Substitutions in a nanobody modelled against a YlxR domain protein

The starting design was a nanobody of 122 residues, modelled against a YlxR domain-containing protein from Eubacteriales. All structures and binding effects described here are model predictions, and experiments might show something different.

Target sequence: MRSCIGCGAKKPKKELIRIVREPDGSIHPDASGRSNGRGAYLCRDIACLQRCRKTNGLNRAFREQVTSSVYAALEKEFTELNDGPCESD

Starting nanobody: QVQLVESGGGLVQAGGSLRLSCAASGSISSLNGIGWYRQAPGKQRELVAVIDYRGKPAYADSVEGRSTISSDNAKNTVYLQLSSLKPEDTAVYYCNAEEMPPDPNGDYEHYWGQGTQVTVSS

This is the structural model for those sequences.
């Protein structure tokens, strides 16, 4: 169980997307859950990413400025993840 | 570990004001932020306000202009002042603390209080 940094809901990690900040400074979704670095979790719902952006959630989690281009890239990846295999919802 | 104790909830008339308090104790030096979420019956929990480790506040659109989050570092207490309360503000309000764990492979963590009920009557 982890909390979504956008809405605060507690969900199994399977229902969440881990966002990792790797030591090289890259910030991206971590589909494997095995990438080195600090992670924060978001619901698979793009609305939670937008809430997170509004309240600077990743900026707080990683203690750094997360740019608009990083958030835009994450939004694109969220859209692609929602088009993935249809599993148990 | 971080412990959070909420207080200040209750019944208030529409248009009124209320101040919620959250006292934090334990390993608080590693906290990235302390804030408030709320959850009305049958609705998804939502962020209300948060104050980060630098003392910078952020507010949800639903309460912007009607709320003020502040901290008293001497008491390790965070306050949420709600004003111009409306019946739709009725919810359980939860204090939340956000921690960056010391383990460099550790994930961002949340600590939650027990919640305090706020009820706004017309």

Residues are numbered sequentially along each chain, not by an antibody scheme, and every substitution belongs to the binder.

The nanobody sat on a surface rich in arginine. Its CDR1 and CDR2 loops gathered around target Arg60 and Arg63. In CDR3, Glu98 formed a salt bridge with target Arg60 and Asp107 with target Arg18, while Tyr108 paired its backbone with target Gly39 and lay against target Ile5, Ala40 and Ala61. The framework also took part, with Tyr37, Leu47 and Trp112 resting on target Cys7, Thr55 and Gly8, respectively.

The first trial changed Leu31 to Ile in CDR1 and Asp103 to Ser in CDR3, and predicted affinity rose. Both positions kept their backbone hydrogen bonds, to target Arg63 and Arg38 respectively, and the neighboring binder residues Ser30 and Pro102 gained similar ones. The loops may have settled more comfortably, though neither substitution can be credited alone. This became the working design.

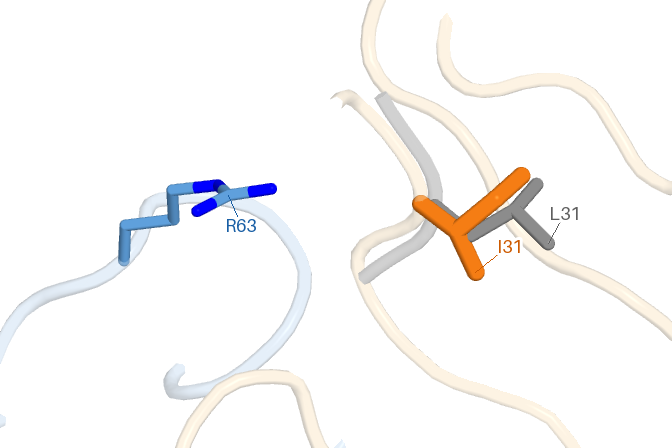
Leu31 to Ile beside target Arg63, with the old side chain in gray, the new one in orange and the target in blue. Here and below, any dashes link polar atoms that lie close in one sampled model; the text goes by what most predictions agree on, which may be fewer bonds.

The second trial combined Ala58 to Thr in CDR2 with Pro102 to Asp and Tyr108 to Leu in CDR3. The modelled interface improved. Thr58 stayed against target Thr55, while Asp102 replaced a backbone hydrogen bond to target Arg38 with a salt bridge. Leu108 preserved the tyrosine's contacts, suggesting that this small nonpolar patch did not need an aromatic ring. All three were carried forward.

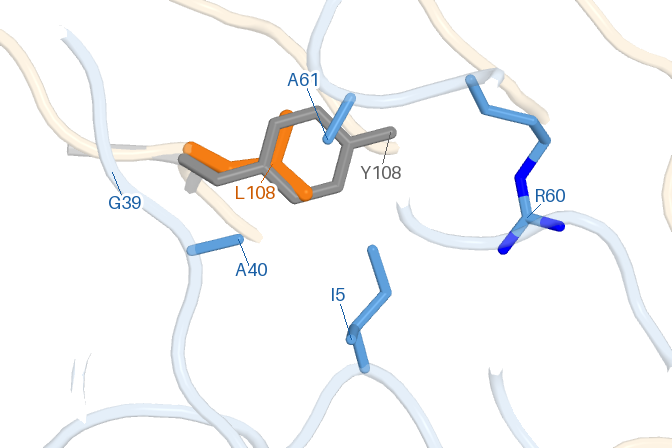
Tyr108 to Leu among target Ile5, Gly39, Ala40, Arg60 and Ala61.

In the third trial, Gly106 to Gln and Asp107 to Glu, both in CDR3, made the modelled interaction weaker. Gln106 added contact with target Arg38, and Glu107 reached target Arg2 as well as Arg18. However, Glu107 no longer lay against target Gly39, and binder Ser103 lost its bond to target Arg38. Longer side chains may have disturbed the loop's fit despite the extra salt bridge, and the pair was dropped.

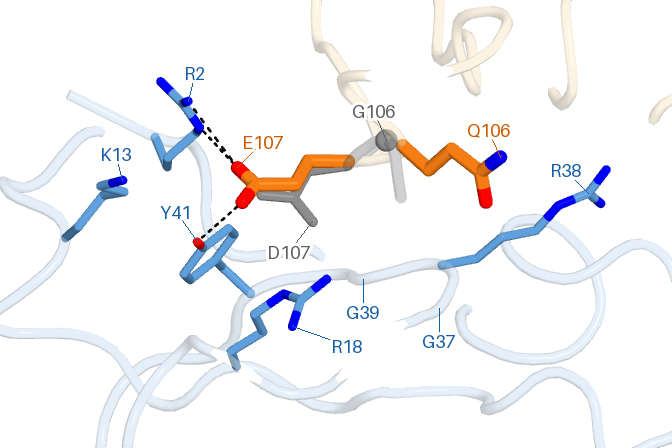
Gly106 to Gln and Asp107 to Glu near target Arg2, Arg18, Arg38, Gly39 and Tyr41.

The fourth trial introduced Ser30 to Arg, Asn105 to Arg and Leu108 to Thr, and predicted affinity fell. Arg30 lost the backbone bond to target Arg63, and Arg105 bonded to target Asn36 instead of Gly37. Thr108 kept the backbone pairing but gave up contact with target Ile5, Ala40 and Ala61. Both lost nonpolar contact and added positive charge near a basic surface were plausible costs.

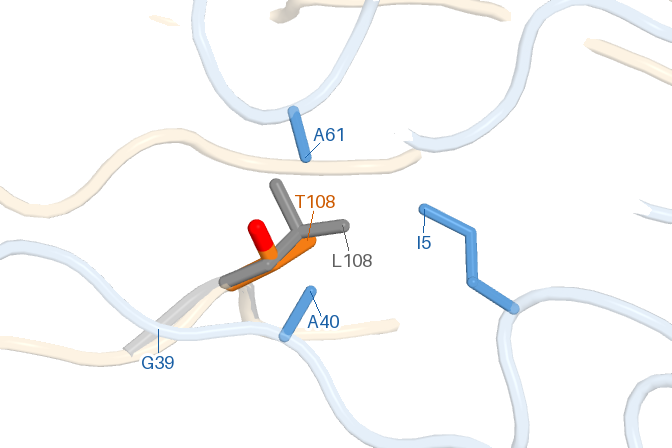
Leu108 to Thr with target Ile5, Gly39, Ala40 and Ala61.

With Ile31 to Glu and Pro104 to Glu, the fifth trial saw the modelled interface deteriorate sharply. Like the residues they replaced, the glutamates only grazed the target, near Arg63 and Arg38, and formed no salt bridges. Meanwhile binder Ser30 lost its bond to target Arg63, and Asn32 its bonds to the backbone of target Arg60 and Ala61. Adding acid near arginines was evidently not enough, and CDR1 may have been displaced.

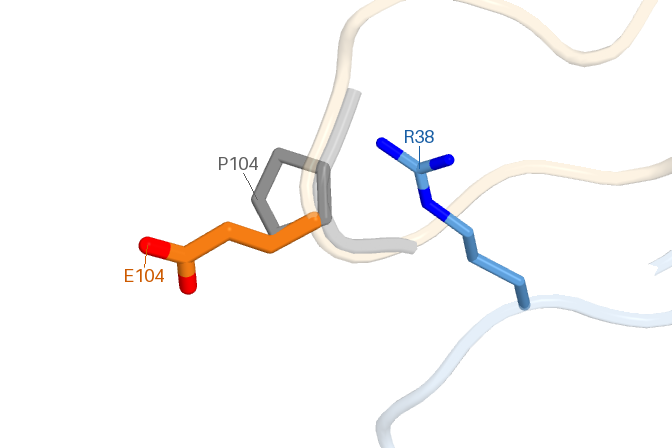
Pro104 to Glu beside target Arg38.

The sixth trial changed Asn32 to His, Asp52 to Asn and Asn105 to Leu. Predicted affinity fell steeply, and the model could not place the nanobody reliably, so the new contacts are unknown. Previously, Asn32 had bonded to the backbone of target Arg60 and Ala61, Asp52 had rested against target Arg60, and Asn105 had bonded to target Gly37. Altering all three loops together may have removed too many anchors.

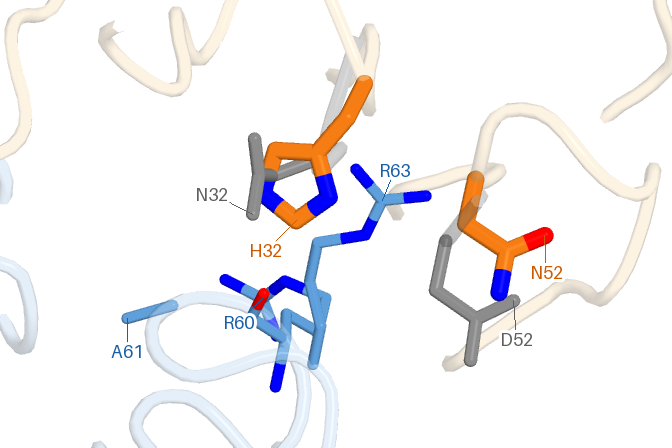
Asn32 to His and Asp52 to Asn near target Arg60, Ala61 and Arg63.

Ile31 to Leu and Thr58 to Gly, in the seventh trial, left predicted affinity about level. Leu31 made a backbone bond to target Arg63, while Gly58 gave up most of the contact with target Thr55. Either the effects were small or they offset one another, and the working design stayed as it was.

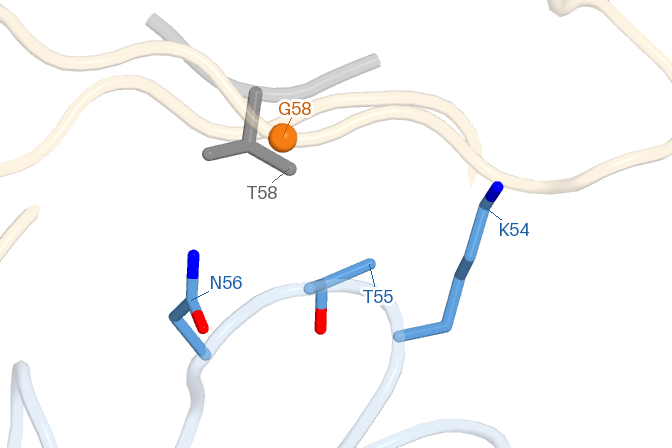
Thr58 to Gly near target Lys54, Thr55 and Asn56.

The eighth trial paired Gly33 to Glu in CDR1 with Gly106 to Phe, and the modelled interaction was essentially unchanged. Glu33 made a salt bridge with target Arg60, which the glycine had only brushed, but binder Val50 lost contact with that arginine. Phe106 bonded through its backbone to target Arg38 instead of Gly39. Gains and losses apparently balanced, and neither substitution was kept.

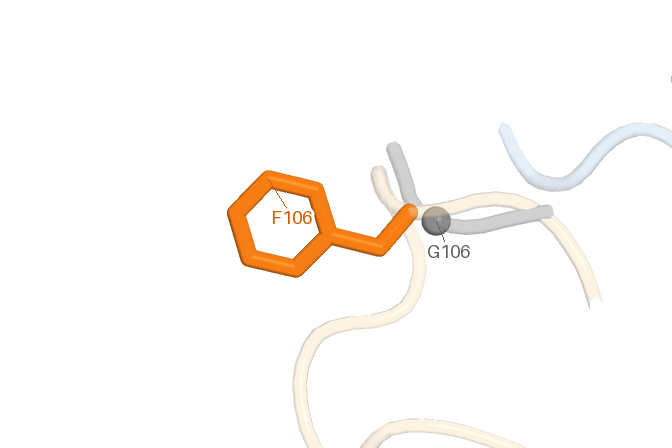
Gly106 to Phe, with no target residue near enough to be drawn.

In the ninth trial, Asn32 to Ser with Leu108 to Val was computed to be unfavorable. Ser32 held the backbone of target Arg60 but not that of Ala61. Val108 still touched target Ala61 but no longer Ile5 or Ala40. Each shorter side chain seemed to do only part of its predecessor's job.

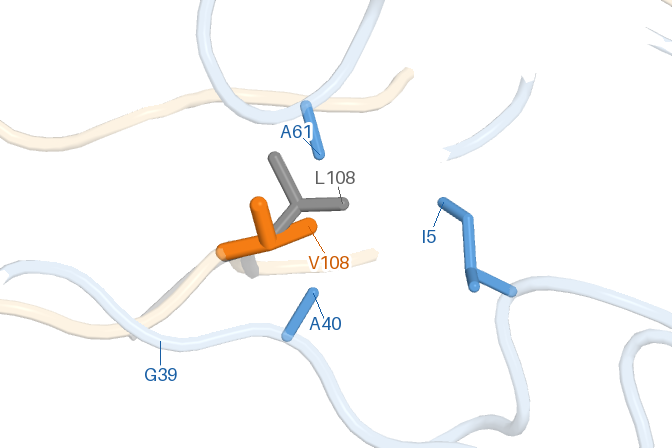
Leu108 to Val with target Ile5, Gly39, Ala40 and Ala61.

The tenth trial tested Asn32 to Thr and Leu108 to Phe, and the modelled interaction got weaker. Thr32 lay against target Arg60 and Arg63 without the asparagine's hydrogen bonds. Phe108 kept the leucine's contacts, although binder Tyr37 came away from target Cys7 and Gly8. The missing amide may have mattered, or the larger ring may have nudged the framework aside.

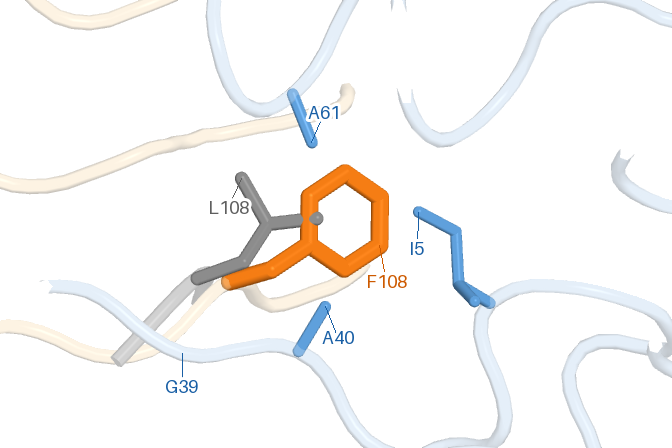
Leu108 to Phe against target Ile5, Gly39, Ala40 and Ala61.

The eleventh trial changed Ile31 to Ala and Ser103 to Ile, and the modelled interface improved. Ala31 remained at the fringe of target Arg63, and Ile103 lost the serine's backbone bond to target Arg38 without finding another stable partner. Binder Asn105 gained contact and a hydrogen bond with target Asn36. The substituted residues' own contacts do not explain the gain, which may reflect loop shape. This became the working design.

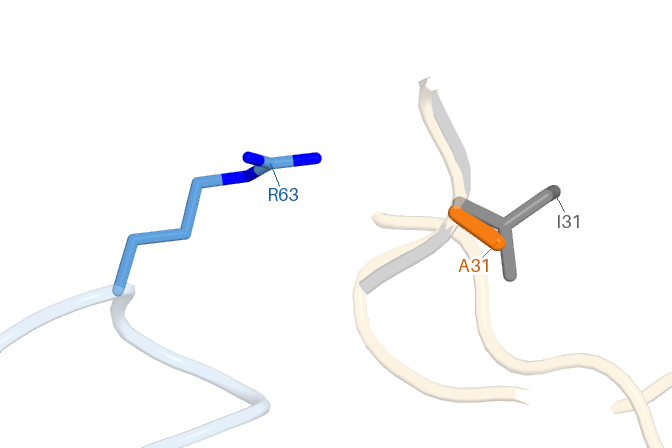
Ile31 to Ala beside target Arg63.

In the twelfth trial came Tyr53 to Phe in CDR2, Asp107 to Tyr and Leu108 to Val. A large fall in predicted affinity followed. Lacking the hydroxyl, Phe53 lost the hydrogen bonds to the backbone of target Arg63 and Glu64, along with contact with target Arg60. Tyr107 reached target Arg2 but gave up the salt bridge to Arg18 and the hydrogen bond to Tyr41. Val108 again missed target Ile5. Any of these losses could have contributed.

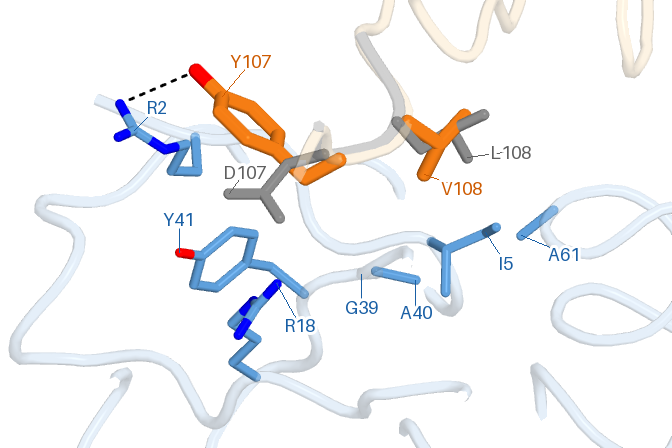
Asp107 to Tyr and Leu108 to Val near target Arg2, Ile5, Arg18, Tyr41 and Ala61.

The thirteenth trial, Arg54 to Asn in CDR2 and Ile103 to Ser, made no real difference to the modelled interface. Position 54 had no lasting contact either way, and Ser103 only skimmed target Arg38. This hinted that isoleucine at 103 was not essential to the earlier gain. The working design was retained.

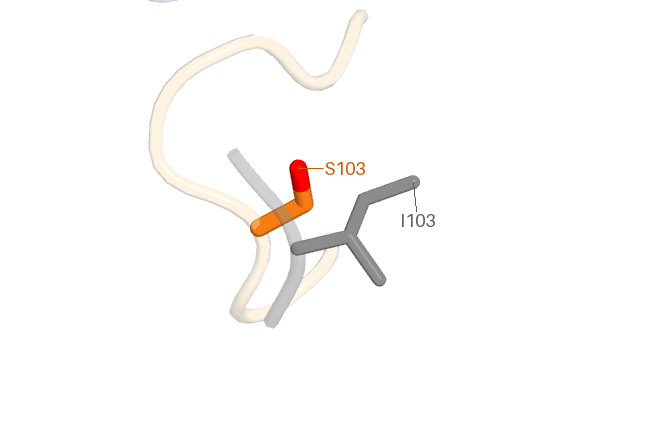
Ile103 to Ser, with no target residue within drawing range.

The fourteenth trial combined Tyr53 to Pro, Asp107 to Tyr and Leu108 to Ile, and the modelled interaction became much weaker. Pro53 lost nearly all of the tyrosine's hold on target Arg60, Arg63 and Glu64, and Tyr107 again lacked the bridge to target Arg18. Ile108 covered the nonpolar patch well, so the changes at 53 and 107 were the likelier causes, though they were not separated.

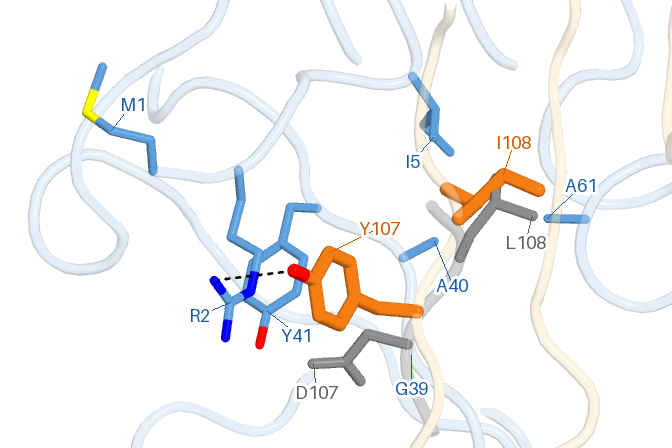
Asp107 to Tyr and Leu108 to Ile near target Arg2, Ile5, Ala40, Tyr41 and Ala61.

For the fifteenth trial, Val50 to Leu in CDR2, Glu98 to Gln and Leu108 to Tyr were together computed to be unfavorable. Leu50 still touched target Arg60, and Tyr108 covered the nonpolar patch. Gln98, however, offered target Arg60 a neutral hydrogen bond in place of a salt bridge, and binder Tyr53 lost its bonds to the target backbone. A looser hold around this arginine was a plausible cause.

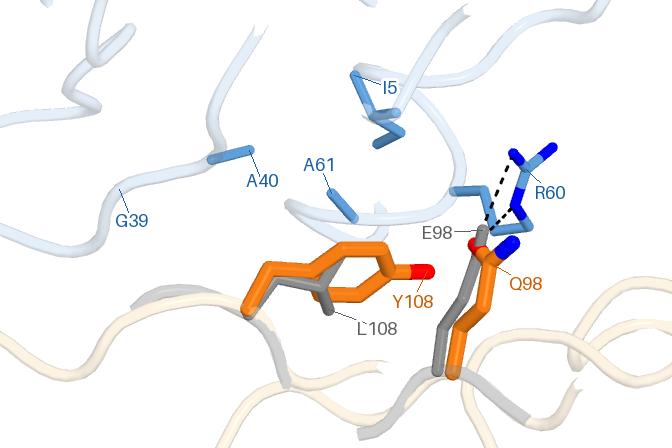
Glu98 to Gln and Leu108 to Tyr near target Ile5, Ala40, Arg60 and Ala61.

The sixteenth trial joined Gly33 to Pro with Glu98 to Gln, and the modelled interface deteriorated greatly. Pro33 pressed against target Arg60, but Gln98 made almost no contact with it, and binder Ser30 and Asn32 lost their hydrogen bonds. Proline's restricted backbone may have distorted CDR1, compounding the loss of the salt bridge.

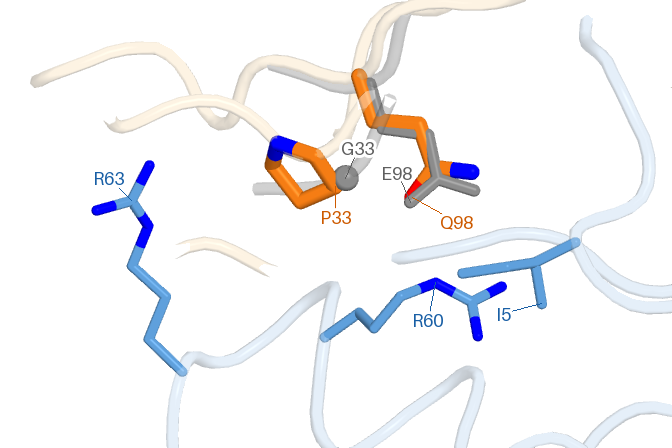
Gly33 to Pro and Glu98 to Gln near target Ile5, Arg60 and Arg63.

In the seventeenth trial, Ser30 to Gln, Val50 to Trp and Tyr53 to Asp made predicted affinity fall sharply. Gln30 kept the backbone bond to target Arg63. Trp50 lay against target Arg60, while binder Asp52 lost contact with it, perhaps through crowding. Asp53 formed a salt bridge with target Arg63, which seemingly did not make up for the tyrosine's broad contact and hydrogen bonds.

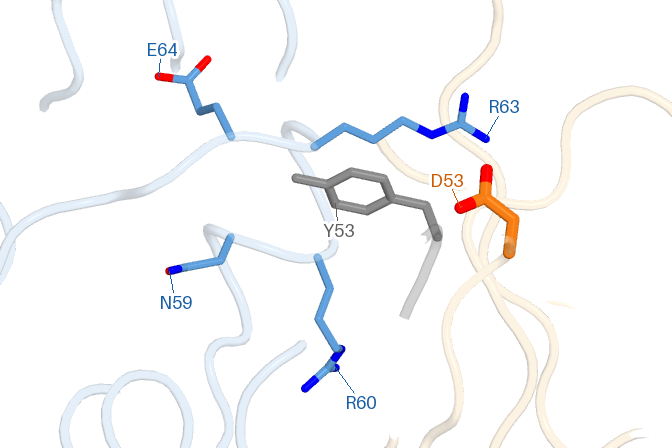
Tyr53 to Asp near target Asn59, Arg60, Arg63 and Glu64.

The best design overall was the one from the eleventh trial. It differed from the start by Leu31 to Ala, Ala58 to Thr, Pro102 to Asp, Asp103 to Ile and Tyr108 to Leu. Its predicted affinity was far higher than the starting design's, and its interface was modelled with confidence.

Final nanobody: QVQLVESGGGLVQAGGSLRLSCAASGSISSANGIGWYRQAPGKQRELVAVIDYRGKPTYADSVEGRSTISSDNAKNTVYLQLSSLKPEDTAVYYCNAEEMPDIPNGDLEHYWGQGTQVTVSS

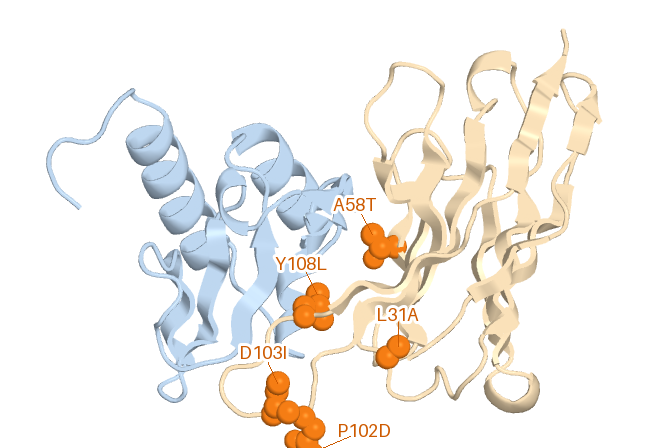
The whole final complex, with the target in pale blue, the binder in pale orange and side chains that differ from the start as orange spheres.

Because substitutions always came in groups, the preferences at single positions are inferences. Around target Arg60 to Glu64, the predictions favor an amide at binder position 32 and a tyrosine at 53 to bond with the target backbone, plus an acid at 98 to pair with target Arg60. Along the target's Gly39 strand, they favor backbone pairing by CDR3, a short acid at 107 for target Arg18 and Tyr41, and a medium-sized nonpolar side chain, leucine, at 108 for target Ile5 and Ala61. Framework contacts from Tyr37, Leu47, Asp61 and Trp112 persisted but were never varied. Binder positions 54, 58 and 103 appeared more tolerant.

The predictions weigh against neutralizing the acids at 98 and 107, shortening 108, replacing Asn32 or Tyr53, and putting proline at 33. They also give no support to adding acids simply because the target is basic: charge appeared useful only where it found a partner and left the surrounding contacts largely intact.